Engineer: A methionine sits on a strand of our target, a Pseudomonadota FHA domain-containing protein, flanked by loops rich in aspartate. The binder facing it is a nanobody, numbered sequentially along its chain.

The target sequence is MAILAQLVDDVVVSKFDLKPGQLTIGRHPDNDVMIDDISVSGHHAVIEVVSSKYLDGALEFFIVDKGSKNGTFINEQSVNERERLVDGDVVRLAWNKFKLIDDGGNQLASTAHVLQ

The starting nanobody is QVQLQESGGGLVQAGGSLRLSCTTSGFTISTSQLSWFRQAPGEEREFVGAIIGYSGRTDYADSVEGRFTISRDNAKNTFYLQMNSLKTEDTAVYYCARREPKSGGGMFRKSDTVWGQGTQVTVSS

Co-folded model of the target and the binder:
Amino acid sequence: MAILAQLVDDVVVSKFDLKPGQLTIGRHPDNDVMIDDISVSGHHAVIEVVSSKYLDGALEFFIVDKGSKNGTFINEQSVNERERLVDGDVVRLAWNKFKLIDDGGNQLASTAHVLQ
Amino acid sequence: QVQLQESGGGLVQAGGSLRLSCTTSGFTISTSQLSWFRQAPGEEREFVGAIIGYSGRTDYADSVEGRFTISRDNAKNTFYLQMNSLKTEDTAVYYCARREPKSGGGMFRKSDTVWGQGTQVTVSS
């Protein structure tokens, strides 16, 4: 199971399921995740989720910055175009932080962070 | 149970105006994302415009900006689409839609959309 967990002051406040395909994020209402924050570009970023046909339940994740004004960051390093994401990475779109949580189907005690 | 109901559709001449209403039930609408979409025959449903959150910020598709205006009346749980300078390409079924903010506030998920039933708008030349 994979989610993008919104962080506010390091606390998970919302979660967005990640399934194969694309998750569009931005201030424009057409996005899959709309952020009502003027610092976020209308079409800010896309998270690409790729399933492996050869590894049951395995997902690969990428983030694509769509030319955002205030930037897209992984663990505070700027994303130029497209970068790979891994479990535990902190993604920031302008001032909005998220954590990628991918337990690969292993949902024991650590799932407490994803079940809000 | 009906959560969203559109009204005000009909036949209008090109260059004319029409006002659509969407009445919601069971909710206050002041923190919601309230949207209009439309679907022409044989086409995908497309975004028209939205009024969003407590501030009432509005956003519109490029094809309607300057001609369409969204407003709301929180006391009546109703929001509106004022359509001016109508064109034949505006012919479609118009749907109202609502999304609730996520618990952290300020974020909305497209998959949480609640749809109305639709109202036909036909613009004749």

Analyst: Every structure and outcome here is a computed prediction, with no binding measured. That methionine, target Met34, touches binder Ile52 and Phe108. The nanobody's CDR3 loop runs alongside it, while CDR2 and framework Phe47 meet the loop around target Pro29.

Engineer: Does mutating binder Gly106 to Val damage binding?

Analyst: It does; predicted binding suffers, so the start remains our baseline, the best design so far. This CDR3 glycine makes a backbone hydrogen bond with target Asp36. With valine the binder cannot be placed reliably, leaving the cause unclear.

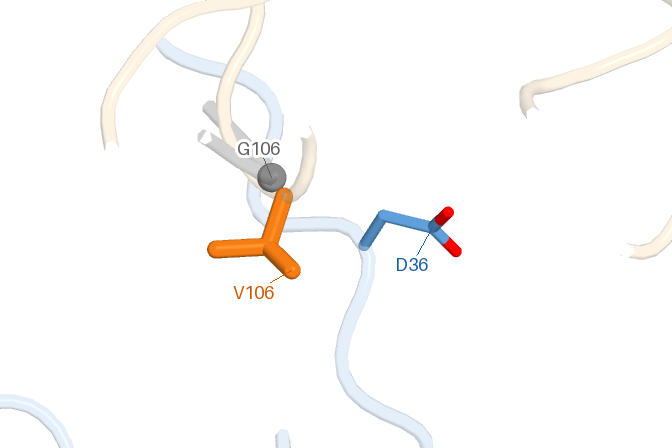
Binder Gly106 to Val beside target Asp36, with the old side chain gray, the new one orange and target residues blue. Here and below, any dashes link polar atoms that lie close in one sampled model; the discussion ignores those that don't recur across predictions.

Engineer: What happens to binding with Ser103 to Glu and Gly106 to Leu?

Analyst: It likely goes down, and the baseline stands. The original CDR3 residues hydrogen-bond to the backbones of target Val13 and Asp36, respectively. This candidate has no dependable pose, and neither mutation can be blamed alone.

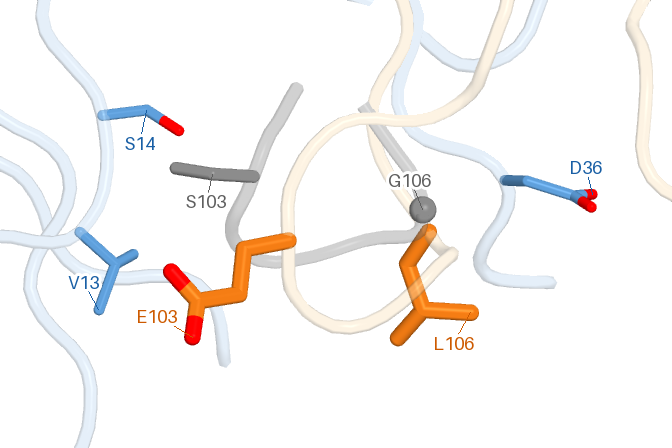
Binder Ser103 to Glu and Gly106 to Leu, with target Val13, Ser14 and Asp36.

Engineer: Would Phe108 to Pro make a stronger or weaker binder?

Analyst: Far weaker in the prediction, so phenylalanine stays. It rests against target Met34, and their backbones share a hydrogen bond. Proline lacks both the aromatic ring and a backbone NH, which may explain why no convincing pose emerges.

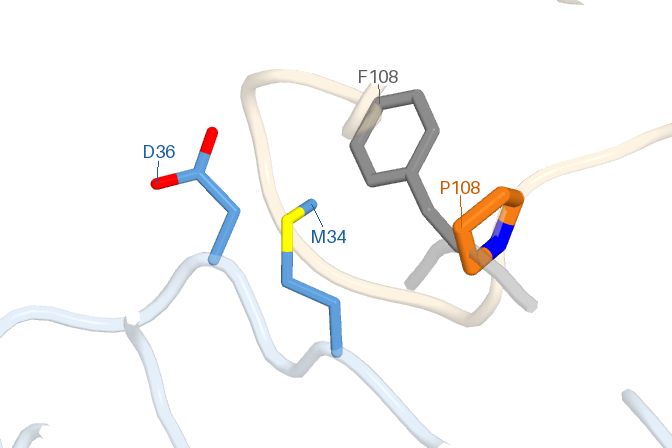
Binder Phe108 to Pro, with target Met34 and Asp36.

Engineer: Assess whether Gln33 to Val damages binding.

Analyst: It doesn't; predicted binding improves, making this the baseline. The CDR1 glutamine only grazes target Pro29 and Met34, whereas valine settles against Met34. A small nonpolar group plausibly suits methionine better than an amide does. Elsewhere, binder Lys110 trades its bond to the backbone of target Asp30 for a salt bridge and also meets Asn31.

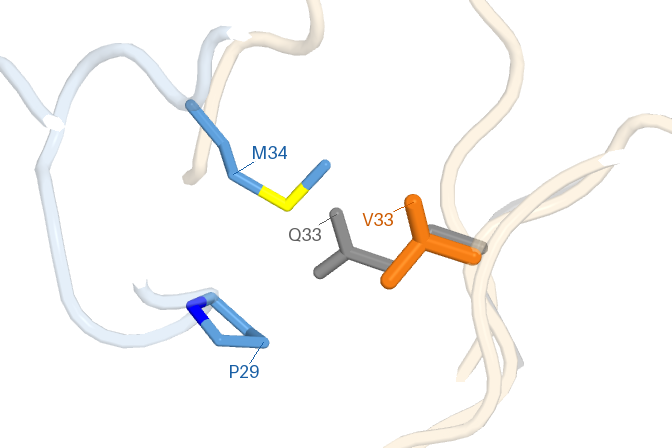
Binder Gln33 to Val, with target Pro29 and Met34.

Engineer: How does binding respond to Ser103 to Leu with Gly105 to Leu?

Analyst: It likely falls, so neither is kept. Leu103 touches target Val13 but gives up serine's hydrogen bond, and Leu105 reaches target Val8 where glycine brushed Gln6. Binder Lys102 also leaves target Ser14 and Phe16. The added contacts may not repay those losses.

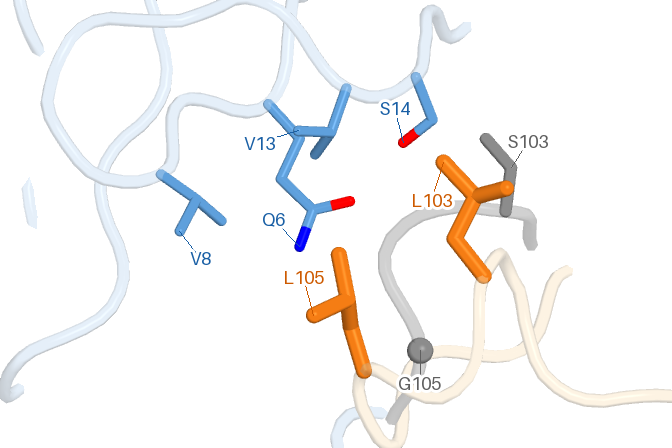
Binder Ser103 to Leu and Gly105 to Leu, with target Gln6, Val8, Val13 and Ser14.

Engineer: With Ile52 to Tyr and Lys110 to Ser, is the binder stronger or weaker?

Analyst: Weaker, as modelled, and the baseline holds. In CDR2, tyrosine keeps isoleucine's contact with target Met34, loses Pro29, and gains Asp36 and a bond to the Arg27 backbone. In CDR3, serine preserves the backbone bond with target Asp32 but loses lysine's salt bridge to Asp30. Either mutation could be responsible.

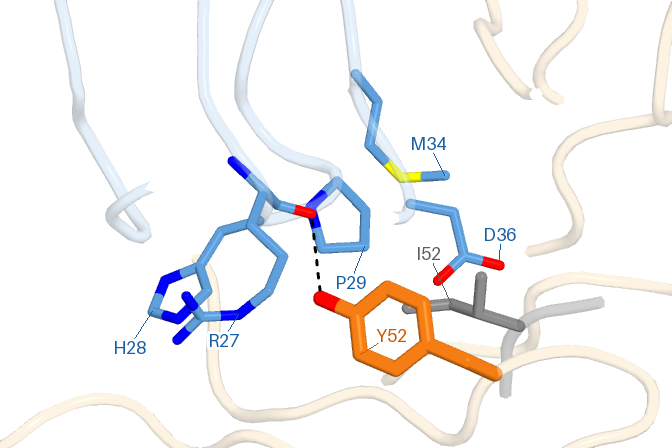
Binder Ile52 to Tyr, with target Arg27, Pro29, Met34 and Asp36.

Engineer: Do Arg99 to Leu and Arg109 to Lys damage binding?

Analyst: They do; predicted binding suffers badly, so both arginines stay. Arg99 hydrogen-bonds to the backbone of target Pro29, and Arg109 lies against target Phe16. Leucine's side chain cannot donate that bond, a possible cause, but the paired candidate gives no trustworthy structure to check.

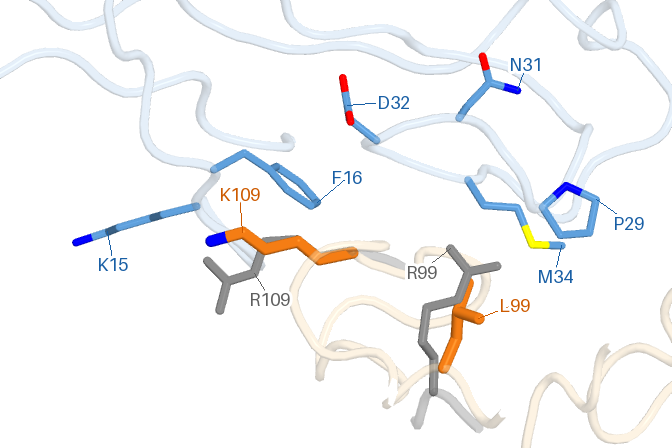
Binder Arg99 to Leu and Arg109 to Lys, with target Lys15, Phe16, Pro29 and Asp32.

Engineer: What happens with Arg57 to Ile and Asp59 to Glu?

Analyst: Binding is predicted to drop sharply, and neither carries forward. In CDR2, Arg57 forms a salt bridge with target Asp36, while Asp59 touches target Pro29. Isoleucine cannot supply that charge, though without a settled pose the explanation is tentative.

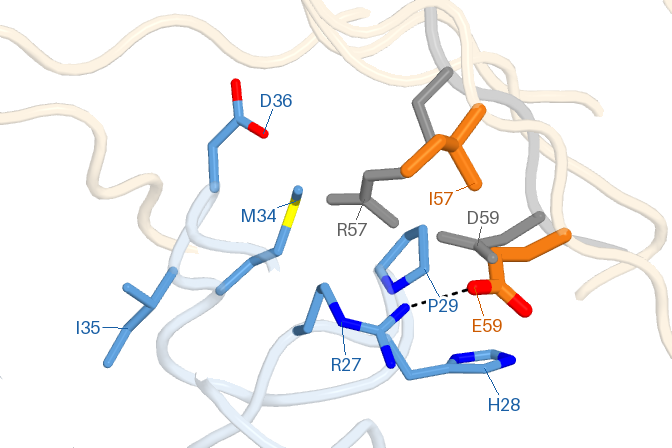
Binder Arg57 to Ile and Asp59 to Glu, with target Arg27, Pro29 and Asp36.

Engineer: Would you call Arg57 to Glu, by itself, stronger or weaker?

Analyst: Far weaker by prediction, with no reliable pose, so the baseline is unchanged. Binder Arg57 lies against the similarly charged target Arg27, which makes reversal look attractive. But glutamate would also face target Asp36, and the salt bridge there probably matters more than relieving the repulsion.

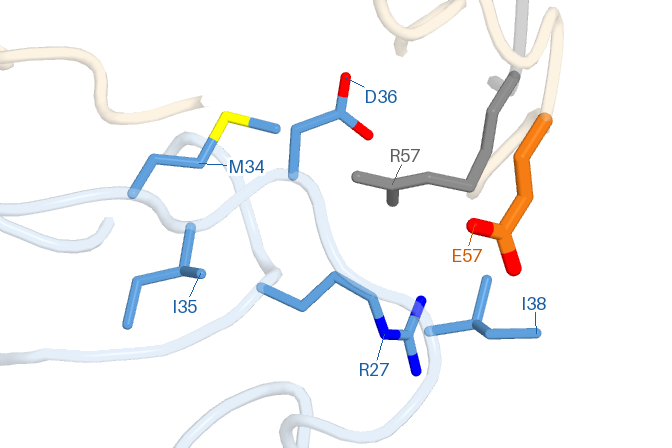
Binder Arg57 to Glu, with target Arg27, Met34 and Asp36.

Engineer: Assess whether Ser103 to Glu with Met107 to Ile harms binding.

Analyst: It doesn't; predicted binding is about the same, and we keep the baseline. Isoleucine retains methionine's contacts with target Gln6, Phe16, Ile35 and Phe98, missing only Asn96, so this largely nonpolar patch seems to accept either. Glu103 bonds through its backbone to target Ser14, replacing serine's bond to Val13.

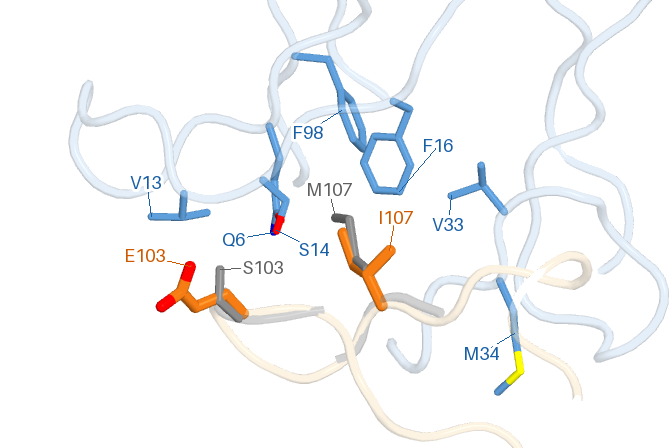
Binder Ser103 to Glu and Met107 to Ile, with target Val13, Ser14, Phe16 and Phe98.

Engineer: Where does binding go with Lys102 to Leu and Gly106 to Arg?

Analyst: It likely goes up, and this candidate becomes the baseline. Leucine covers target Ser14 and Phe16 as lysine did, without the charge. Arginine keeps the backbone bond with target Asp36 and adds a salt bridge to Asp37. Either could help, and position 106 evidently need not be glycine.

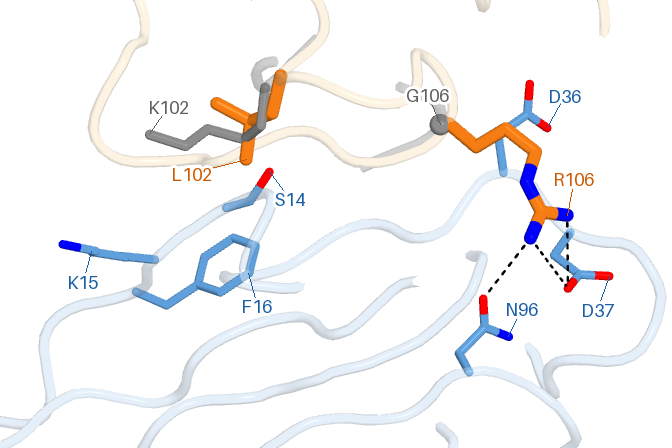
Binder Lys102 to Leu and Gly106 to Arg, with target Ser14, Phe16, Asp36 and Asp37.

Engineer: Is a candidate with Ile52 to Met and Arg57 to Ser stronger or weaker?

Analyst: Weaker, as computed, so it is set aside. Methionine keeps target Pro29 and Met34 and reaches Asp36, but serine makes no lasting contact where arginine held Asp36 and the Arg27 backbone. New hydrogen bonds from binder Tyr54 and Ser55 to target Asp36 apparently cannot make up the difference.

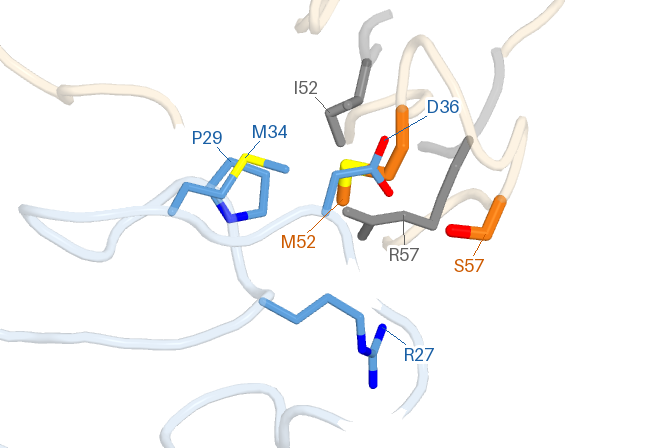
Binder Ile52 to Met and Arg57 to Ser, with target Arg27, Pro29, Met34 and Asp36.

Engineer: Does Ala50 to Val with Phe108 to Trp damage binding?

Analyst: It does; predicted binding suffers greatly, and the baseline stays. Valine loses alanine's contact with target Pro29, while tryptophan keeps both interactions with target Met34 and adds Asp36. Binder Phe47, Arg57 and Asp59 each lose a contact with the Pro29 loop, suggesting that extra bulk at one or both positions displaces it.

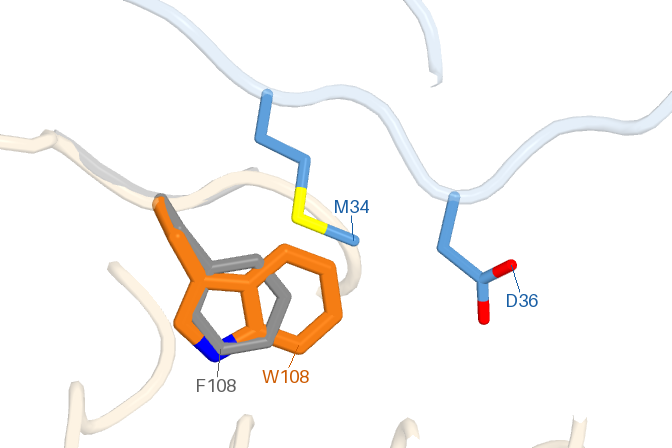
Binder Phe108 to Trp, with target Met34 and Asp36.

Engineer: What happens to binding with Arg57 to Trp and Arg106 to Asn?

Analyst: It likely declines, so neither is adopted. Trp57 still touches target Arg27 and hydrogen-bonds to Asp36, and Asn106 gains bonds to target Gln6 and Asn96. However, the salt bridges to target Asp36 and Asp37 both disappear, which may outweigh those bonds.

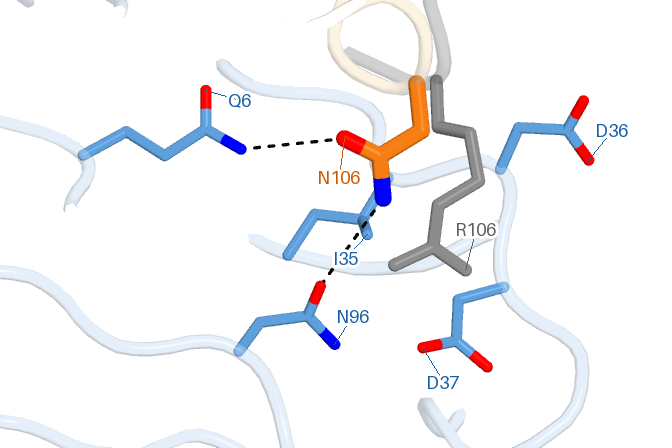
Binder Arg106 to Asn, with target Gln6, Asp36, Asp37 and Asn96.

Engineer: Would Arg106 to Tyr with Arg109 to Ser be stronger or weaker?

Analyst: Stronger in the prediction, and both enter the baseline. Tyrosine gives up the salt bridge to target Asp37 but keeps the Asp36 backbone bond, hydrogen-bonds to Gln6 and Asn96, and lies against Ile35 and Asp36. Ser109 still touches target Phe16. A ring with a polar tip plausibly suits this mixed surface, though its contribution isn't isolated.

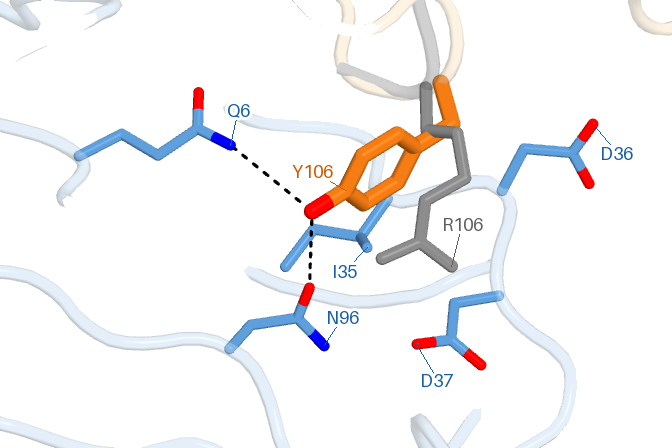
Binder Arg106 to Tyr, with target Gln6, Ile35, Asp36, Asp37 and Asn96.

Engineer: Which design is best overall?

Analyst: The one carrying Gln33 to Val, Lys102 to Leu, Gly106 to Tyr and Arg109 to Ser. It is predicted to bind far better than the start, with a confidently modelled interface.

Its sequence is QVQLQESGGGLVQAGGSLRLSCTTSGFTISTSVLSWFRQAPGEEREFVGAIIGYSGRTDYADSVEGRFTISRDNAKNTFYLQMNSLKTEDTAVYYCARREPLSGGYMFSKSDTVWGQGTQVTVSS

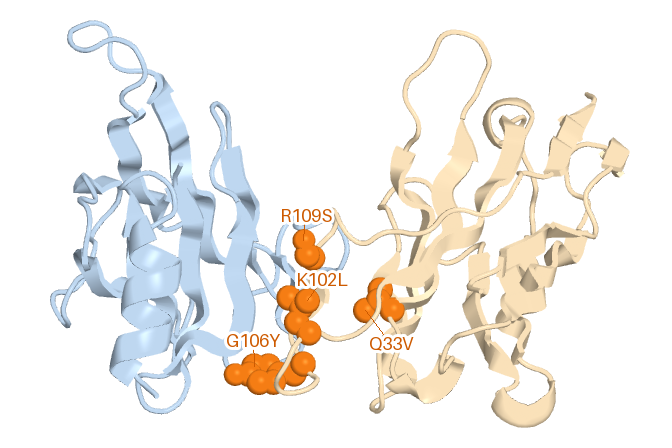
The final complex, with the target pale blue, the binder pale orange and side chains that differ from the start as orange spheres.

Engineer: What does this target want from a binder?

Analyst: The predictions favor nonpolar side chains around target Met34, supplied by binder Val33, Ile52 and Phe108, and against target Phe16, supplied by Leu102 and methionine or isoleucine at 107. Binder positions 106, 108 and 110 pair their backbones with target Asp36, Met34 and Asp32. Position 106 does well with tyrosine or arginine, each seen alongside another mutation.

They also favor positive charge facing the acidic loops, most clearly binder Arg57 at target Asp36 and, less certainly, binder Lys110 at target Asp30. Near target Pro29, they support keeping the binder's small Ala50 and hydrogen-bonding Arg99, though that evidence comes from paired mutations.

In the binder, they argue against replacing Arg57, putting proline at 108 or valine at 106, enlarging 50 and 108 together, or placing leucines at both 103 and 105.